Minibinder substitutions against the flagellar protein FlbD

The target is the flagellar protein FlbD from Bdellovibrionales, or possibly one domain of it.

Target sequence: MEFHNFGSRKFMLELHKLNGESVWINPDQIKMIFQSPDTTLVFIDDSRMTVKDTVQEIDSKWSAFRRSLRLKEKSE

Starting binder sequence: ENPEELIEEIIEELLEELEEKIENGEMTEEEATEKVKKVLNQTLIIDGGSLSRFKNRNFIIMMINKVKKRLSS

Predicted complex (target, then binder):
Amino acid sequence: MEFHNFGSRKFMLELHKLNGESVWINPDQIKMIFQSPDTTLVFIDDSRMTVKDTVQEIDSKWSAFRRSLRLKEKSE
Amino acid sequence: ENPEELIEEIIEELLEELEEKIENGEMTEEEATEKVKKVLNQTLIIDGGSLSRFKNRNFIIMMINKVKKRLSS
């Protein structure tokens, strides 16, 4: 699955649903993440999504995303 | 934006599921308690634009004690 939304391109997290499908998540929409044992994302509108990424994997991806965003904002 | 309230809701939902498994013989009370402990210890919240572990230790201890009481009754 390639990137589909080049015109509104933002730095988003790539996570994978249980069926292996890639999803692109806006971190600004997440308020809580828990694992029991599959990982559930809780969004600010209280909707939920289950992904196969572990909380450790999401934490790592989130940190990398935040670091990359700060660098690009400074260069503009 | 009260993570304790949301965690309480999540744990209540989990407990309903775990109680069914205990009634069906699929899980012991001890196994269910350990599952709740694991969920509480692995929960991440948003802190200043970053993920962090939920760290309210007094709340976690209170929740574990409530869970133990509920599962053993």
């Amino acid at each position: 699955m390639e990137f589909h939304n080049f015109g509104s391109r933002k730095f988003m997290l790539e996570l994978h649903k249980l069926n292996g499908e890639s999803v692109w998540i806006n971190p600004d929409q997440i308020k809580m993440i828990f694992q029991s044992p599959d990982t559930t994302l809780v969004f600010i509108d209280d909707s939920r999504m289950t992904v196969k990424d572990t909380v450790q994997e999401i934490d790592s991806k989130w940190s990398a995303f935040r670091r990359s965003l700060r660098l690009k904002e400074k260069s503009e | 934006e009260n993570p304790e309230e949301l965690i309480e809701e999540i744990i209540e939902e989990l407990l309903e599921e775990l109680e069914e498994k205990i009634e069906n013989g699929e899980m012991t009370e001890e196994e269910a308690t350990e599952k709740v402990k694991k969920v509480l210890n692995q929960t991440l919240i948003i802190d200043g634009g970053s993920l962090s572990r939920f760290k309210n230790r007094n709340f976690i201890i209170m929740m574990i004690n409530k869970v133990k009481k509920r599962l053993s009754s």

All structures and outcomes here are computational predictions of the binding interface, not measurements.

The first candidate carries G48T, and with this substitution binding would probably be unchanged. The binder's Gly48 sits in a loop and only grazes the target's Arg66, and threonine finds no lasting contact there. The starting design remains the template, the best design so far, on which each candidate is built.

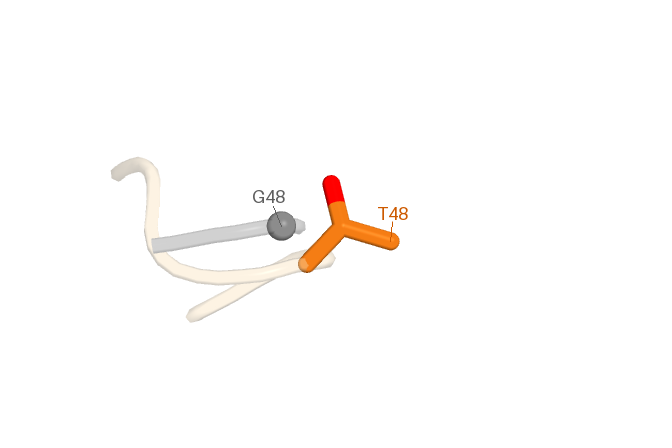
G48T, with no target residue near enough to draw; close-ups show the old side chain in gray, the new one in orange and target residues in blue. These views use one predicted model apiece and draw its polar contacts as dashes; the text counts only contacts that most of the models share.

Per the model, Q42N together with L44F probably enhances recognition of the target. In the binder's second helix, Gln42 only brushes the target, whereas Asn42 rests against the target's Gln35 and forms a backbone hydrogen bond with it. In the first strand, Phe44 keeps the leucine's backbone bond to the target's Ile33 and its contact with Val55. The gain could come from either substitution, and both enter the template.

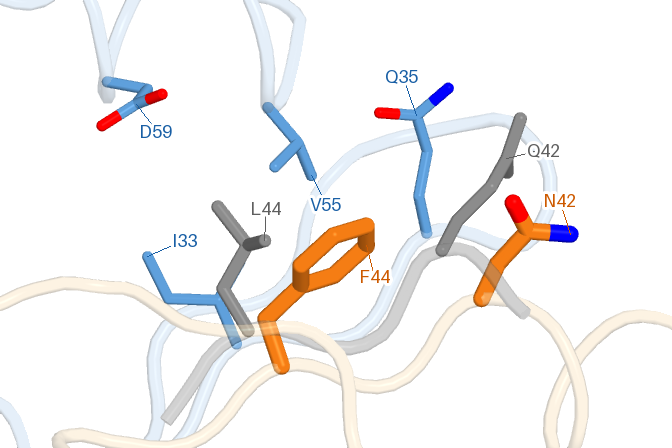
Q42N and L44F, with the target's Ile33, Gln35, Val55 and Asp59.

All told, the L6H candidate is predicted to bind more weakly. Leu6, in the binder's first helix, lies against the target's Lys31 and Met32. Histidine keeps both contacts and adds a hydrogen bond to Lys31, yet the candidate is dropped. A flat, polar ring may suit these long, flexible side chains less well than leucine does.

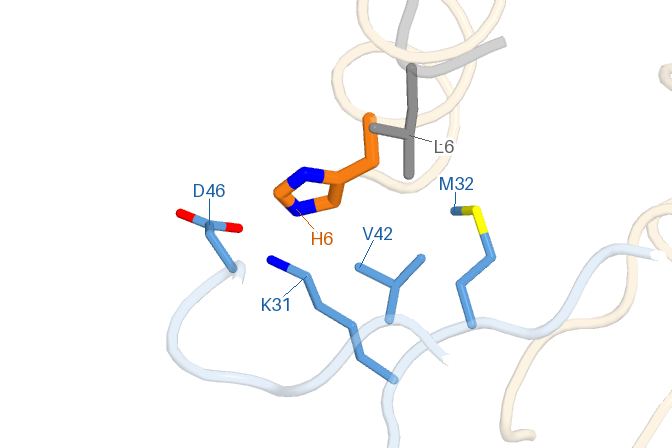
L6H, with the target's Lys31, Met32, Val42 and Asp46.

In a word, the predicted effect of E1K with S50D is neutral. Lysine at the binder's N-terminus removes a like-charge pairing with the target's Asp46 but makes only glancing contacts. Asp50, in the second strand, stays at the fringe of the target's Arg66, much as serine does. Neither forms a salt bridge, and the template stays as it is.

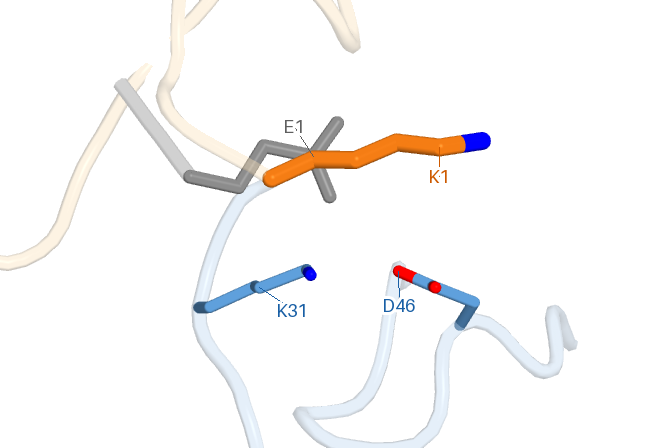
E1K, with the target's Lys31 and Asp46.

With I10L and N42Q in place, the binder is predicted to underperform the template by a wide margin. Leu10, in the first helix, still meets the target's Phe34, and Gln42 keeps the asparagine's contacts with the target's Gln35. The contacts do not explain the loss, and neither substitution is kept.

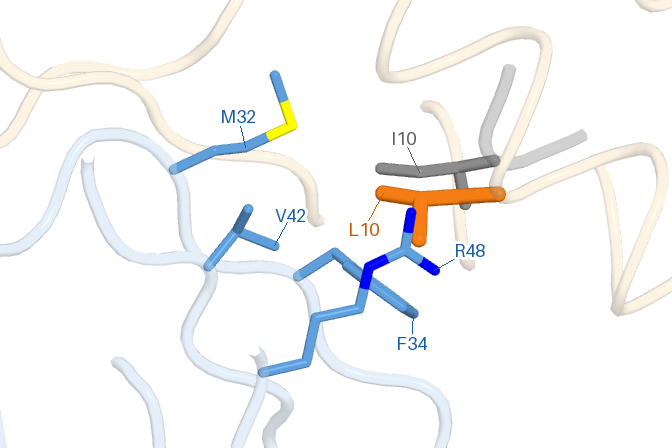
I10L, with the target's Met32, Phe34, Val42 and Arg48.

If L51E were made, binding would probably be severely compromised. The binder's Leu51, in the second strand, nestles against the target's Ile33, Asp59 and Trp62, but with glutamate the model cannot place the binder reliably. A carboxylate is likely a poor match for a largely nonpolar site that already has an acidic residue beside it. Leucine stays.

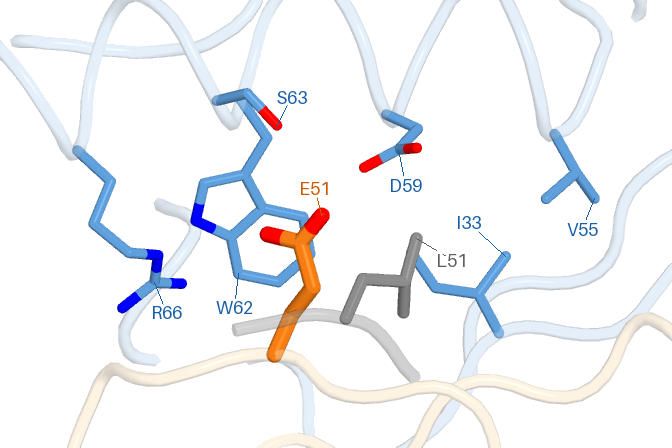
L51E, with the target's Ile33, Val55, Asp59, Trp62, Ser63 and Arg66.

Per the model, E13K combined with N42Q probably impairs recognition. Glu13, in the binder's first helix, forms a salt bridge with the target's Arg48, and lysine turns that attraction into a meeting of positive charges. Gln42 keeps the backbone bond to the target's Gln35 but no longer rests against it. The charge reversal is a plausible cause, though it is not tested alone. The template is unchanged.

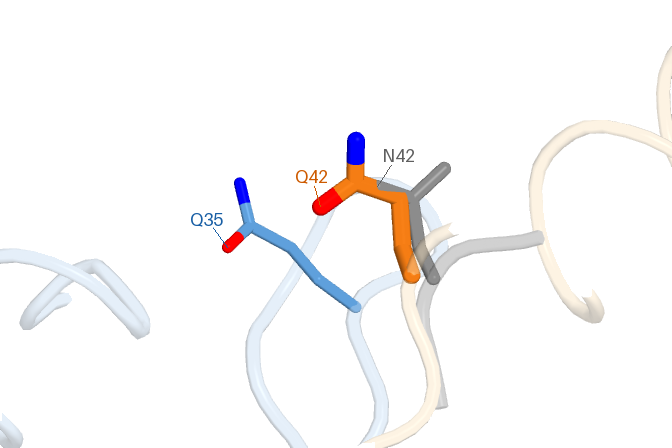
N42Q, with the target's Gln35.

Overall, the L6F candidate is expected to bind more weakly. Phenylalanine retains the leucine's contacts with the target's Lys31 and Met32 and also reaches its Val42, but the binder's Thr43 loses touch with the target's Phe34. As with histidine, a ring may fit this spot less comfortably, so the template keeps Leu6.

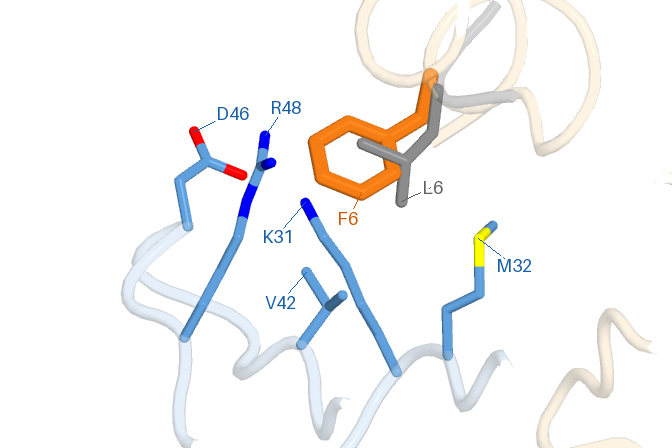
L6F, with the target's Lys31, Met32, Val42, Asp46 and Arg48.

The prediction for N42F, in a word, is worse. The binder's Phe42 makes the same backbone bond and contact with the target's Gln35 as asparagine does, so the contacts offer no explanation. A small polar side chain may simply sit better at the end of the second helix, and Asn42 is retained.

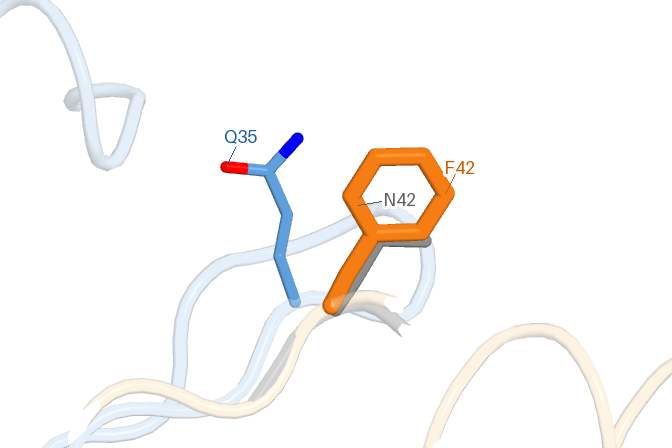
N42F, with the target's Gln35.

With T43Y in place, the modelled binder falls far behind the template. Thr43 lies in the loop leading into the binder's first strand, against the target's Met32 and Phe34. Tyrosine touches the same residues, but its much larger ring may crowd a spot that suits a compact side chain. It is not adopted.

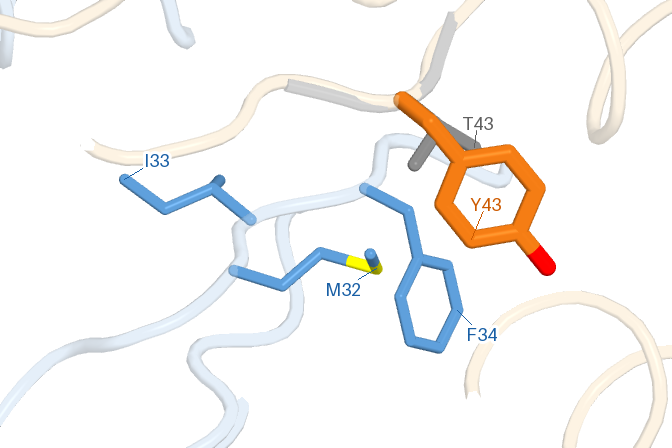
T43Y, with the target's Met32, Ile33 and Phe34.

If I10A were made, binding would probably suffer greatly. The binder's Ala10 still touches the target's Phe34, and its backbone gains a hydrogen bond to the target's Arg48. A methyl group, however, covers much less of an aromatic ring than isoleucine does, and the new bond apparently cannot compensate. The template keeps Ile10.

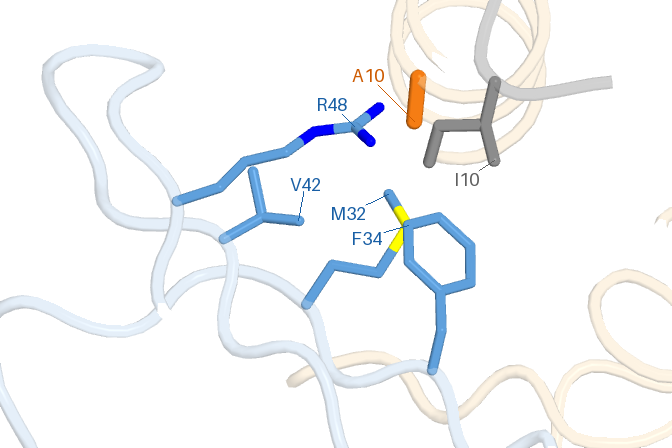
I10A, with the target's Met32, Phe34, Val42 and Arg48.

According to the model, F44R probably improves recognition. Arginine preserves the backbone bond to the target's Ile33 and the contact with Val55, and adds a salt bridge to Asp59. Its long stem can lie along a nonpolar surface while its charged tip reaches the acid, which may explain the gain. Elsewhere, the backbone of the binder's Gly48 bonds to the target's Arg66, while Asn42 loses its backbone bond to the target's Gln35 and Thr43 its contact with the target's Phe34. This candidate becomes the template.

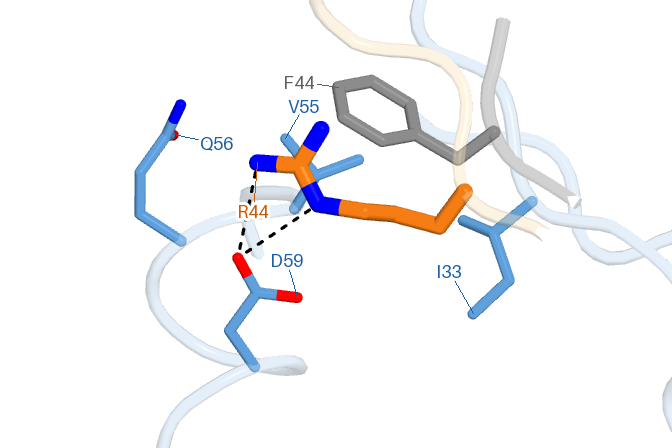
F44R, with the target's Ile33, Val55, Gln56 and Asp59.

All told, the candidate with I45V and L51F is predicted to bind more weakly. Binder position 45 only skims the target's Lys31 and Met32 with either side chain. Phe51 keeps the target's Ile33 and Trp62 but trades Ile58 for Ile30. The binder's Ile46 also loses the target's Trp62, and Gly48 loses its bond to Arg66. The larger ring may unsettle the neighboring residues, though the two substitutions cannot be separated. Both are discarded.

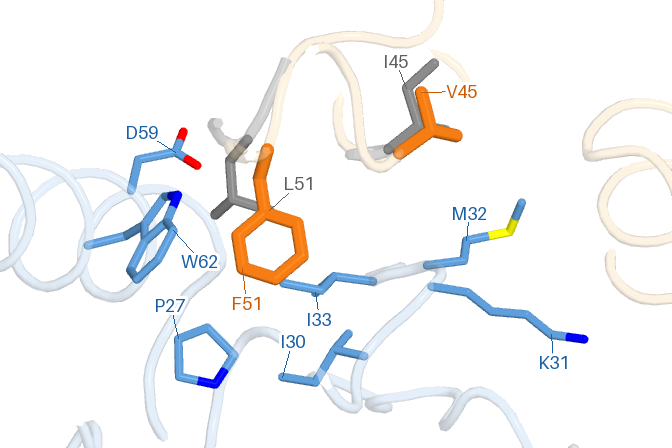
I45V and L51F, with the target's Pro27, Ile30, Lys31, Met32, Ile33, Asp59 and Trp62.

In short, E13D with R44K is predicted to be much worse. Both preserve charge, but the binder's shorter Asp13 hardly reaches the target's Arg48, and that salt bridge disappears. Lys44 still bridges to the target's Asp59, though it no longer lies as closely against it. Reach and shape seem to matter as well as charge, although either substitution could be responsible. The template keeps Glu13 and Arg44.

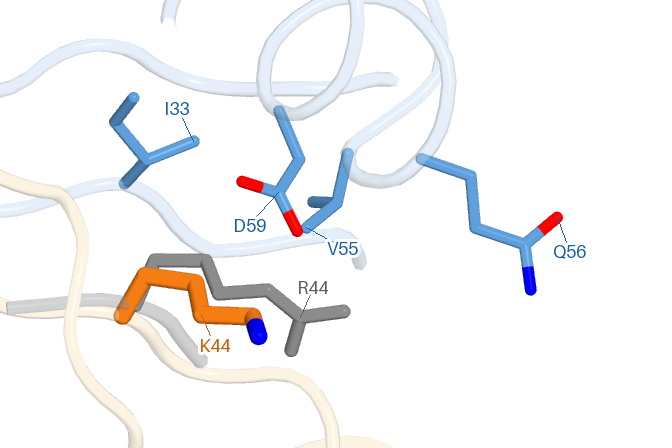
R44K, with the target's Ile33, Val55, Gln56 and Asp59.

With V39E and R44F in place, the binder is expected to trail the template badly. In the second helix, Glu39 replaces the valine's contact with the target's Ser36 by a hydrogen bond and also touches Phe34. Phe44 gives up the salt bridge to the target's Asp59, and the binder's Leu51 loses the target's Ile58 and Trp62. Undoing the earlier gain at position 44 probably accounts for part of the loss, and a charge beside the target's Phe34 may add to it. Neither is carried forward.

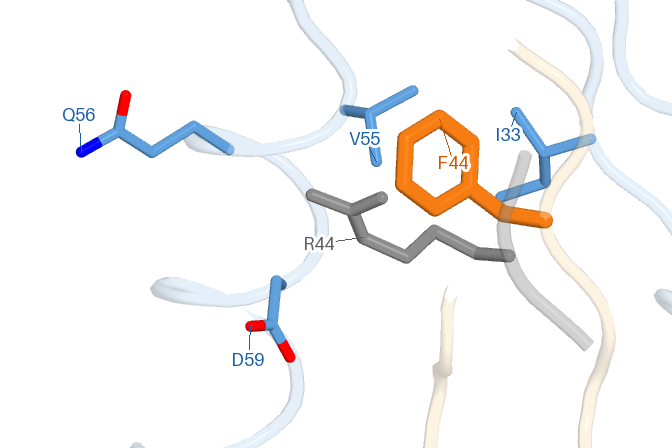
R44F, with the target's Ile33, Val55, Gln56 and Asp59.

If T43Y were made in the template that now carries Arg44, binding would probably be severely compromised. The binder's Thr43 here rests on the target's Met32, and tyrosine leaves the model without a dependable binding arrangement. This agrees with the earlier result and again suggests limited room, so threonine stays.

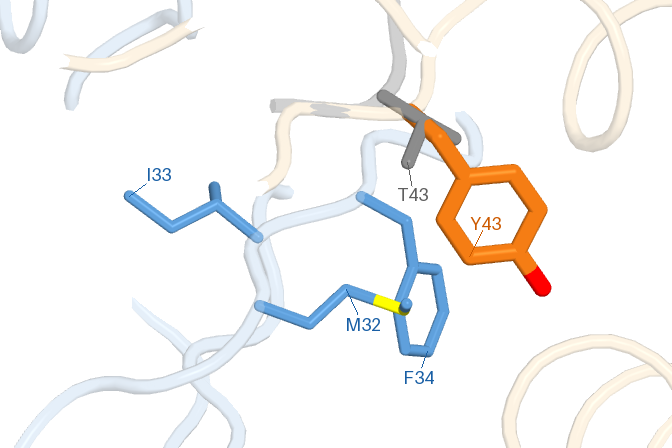
T43Y, with the target's Met32, Ile33 and Phe34.

Per the model, L6Y probably weakens recognition. Tyrosine keeps the leucine's contact with the target's Met32 and both touches and hydrogen-bonds to Lys31, while the binder's Gly48 loses its bond to the target's Arg66. Histidine, phenylalanine and tyrosine all fall short at this position despite added contacts, which points to a preference for leucine's aliphatic shape. The template is unchanged.

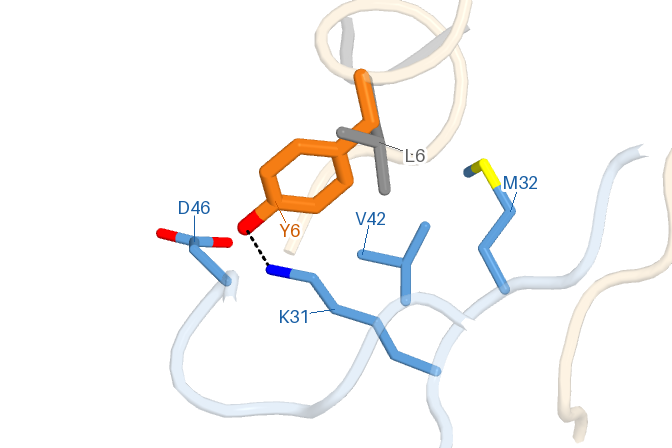
L6Y, with the target's Lys31, Met32, Val42 and Asp46.

On balance, the candidate with S50D alone is predicted to bind more strongly. The binder's Ser50 only brushes the target's Trp62 and Arg66, whereas aspartate forms a salt bridge with Arg66, the likely source of the gain. The same substitution made no bridge and brought no benefit when paired with E1K on the earlier template, so its value seems to depend on the rest of the design. Asp50 joins the template.

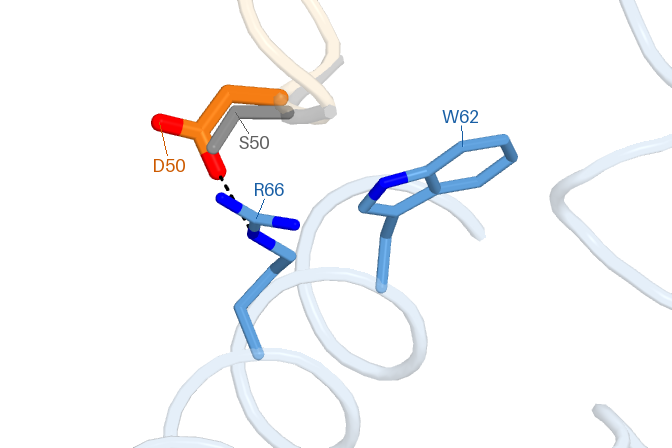
S50D, with the target's Trp62 and Arg66.

In a word, the forecast for I10T is worse. Threonine keeps the contact with the target's Phe34, and the binder's Ile7 and Thr43 now touch that ring too. It is branched like isoleucine but smaller and more polar, so it probably covers the ring less well. The template keeps Ile10.

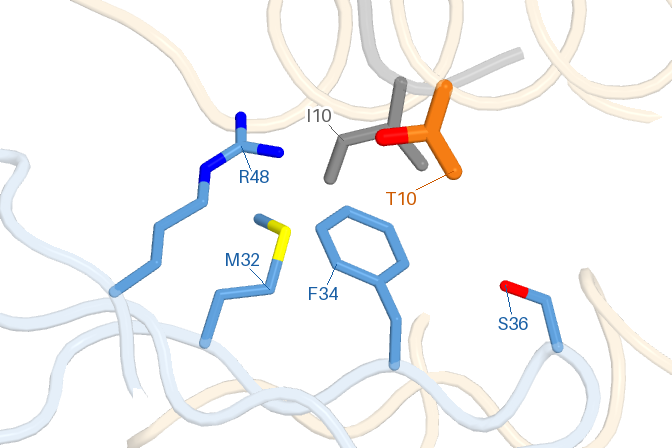
I10T, with the target's Met32, Phe34, Ser36 and Arg48.

The best design overall carries Q42N, L44R and S50D. It is predicted to bind far better than the starting design, and its interface is modelled with confidence.

Final binder sequence: ENPEELIEEIIEELLEELEEKIENGEMTEEEATEKVKKVLNNTRIIDGGDLSRFKNRNFIIMMINKVKKRLSS

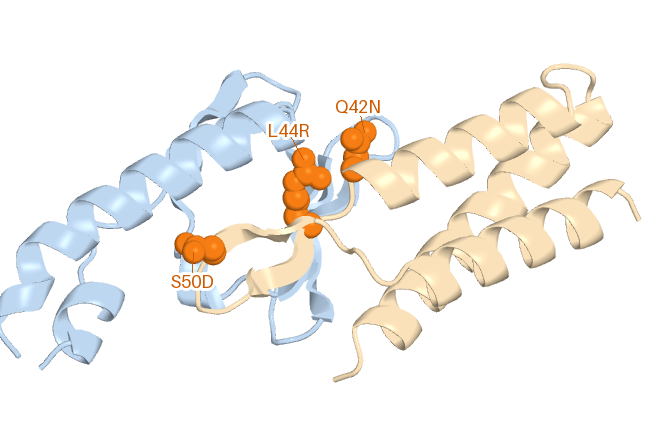
The final complex, with the target in pale blue, the binder in pale orange and side chains that differ from the start as orange spheres.

The predictions favor a binder that pairs its backbone at position 44 with the target's Ile33 and covers the nonpolar surfaces nearby with aliphatic side chains. The binder's Leu6, Ile7 and compact Thr43 meet the target's Met32, and Ile10 covers Phe34. The binder's Leu51 fits among the target's Ile33, Ile58 and Trp62, with Ile46 also against Trp62. Val39 rests on the target's Ser36, and asparagine is preferred to phenylalanine at binder position 42.

Around these contacts, the predictions favor complementary charges with enough reach: the binder's Glu13 for the target's Arg48, Arg44 for the target's Asp59, and Asp50 for the target's Arg66. They disfavor rings at binder position 6, tyrosine at 43, smaller side chains at 10 and glutamate at 51. Shortening or reversing the charge at 13, leucine at 10, glutamate at 39, lysine at 44 and phenylalanine at 51 also look risky, though each appears only alongside another substitution. An added hydrogen bond or contact is not enough to improve predicted binding when the side chain suits its site poorly.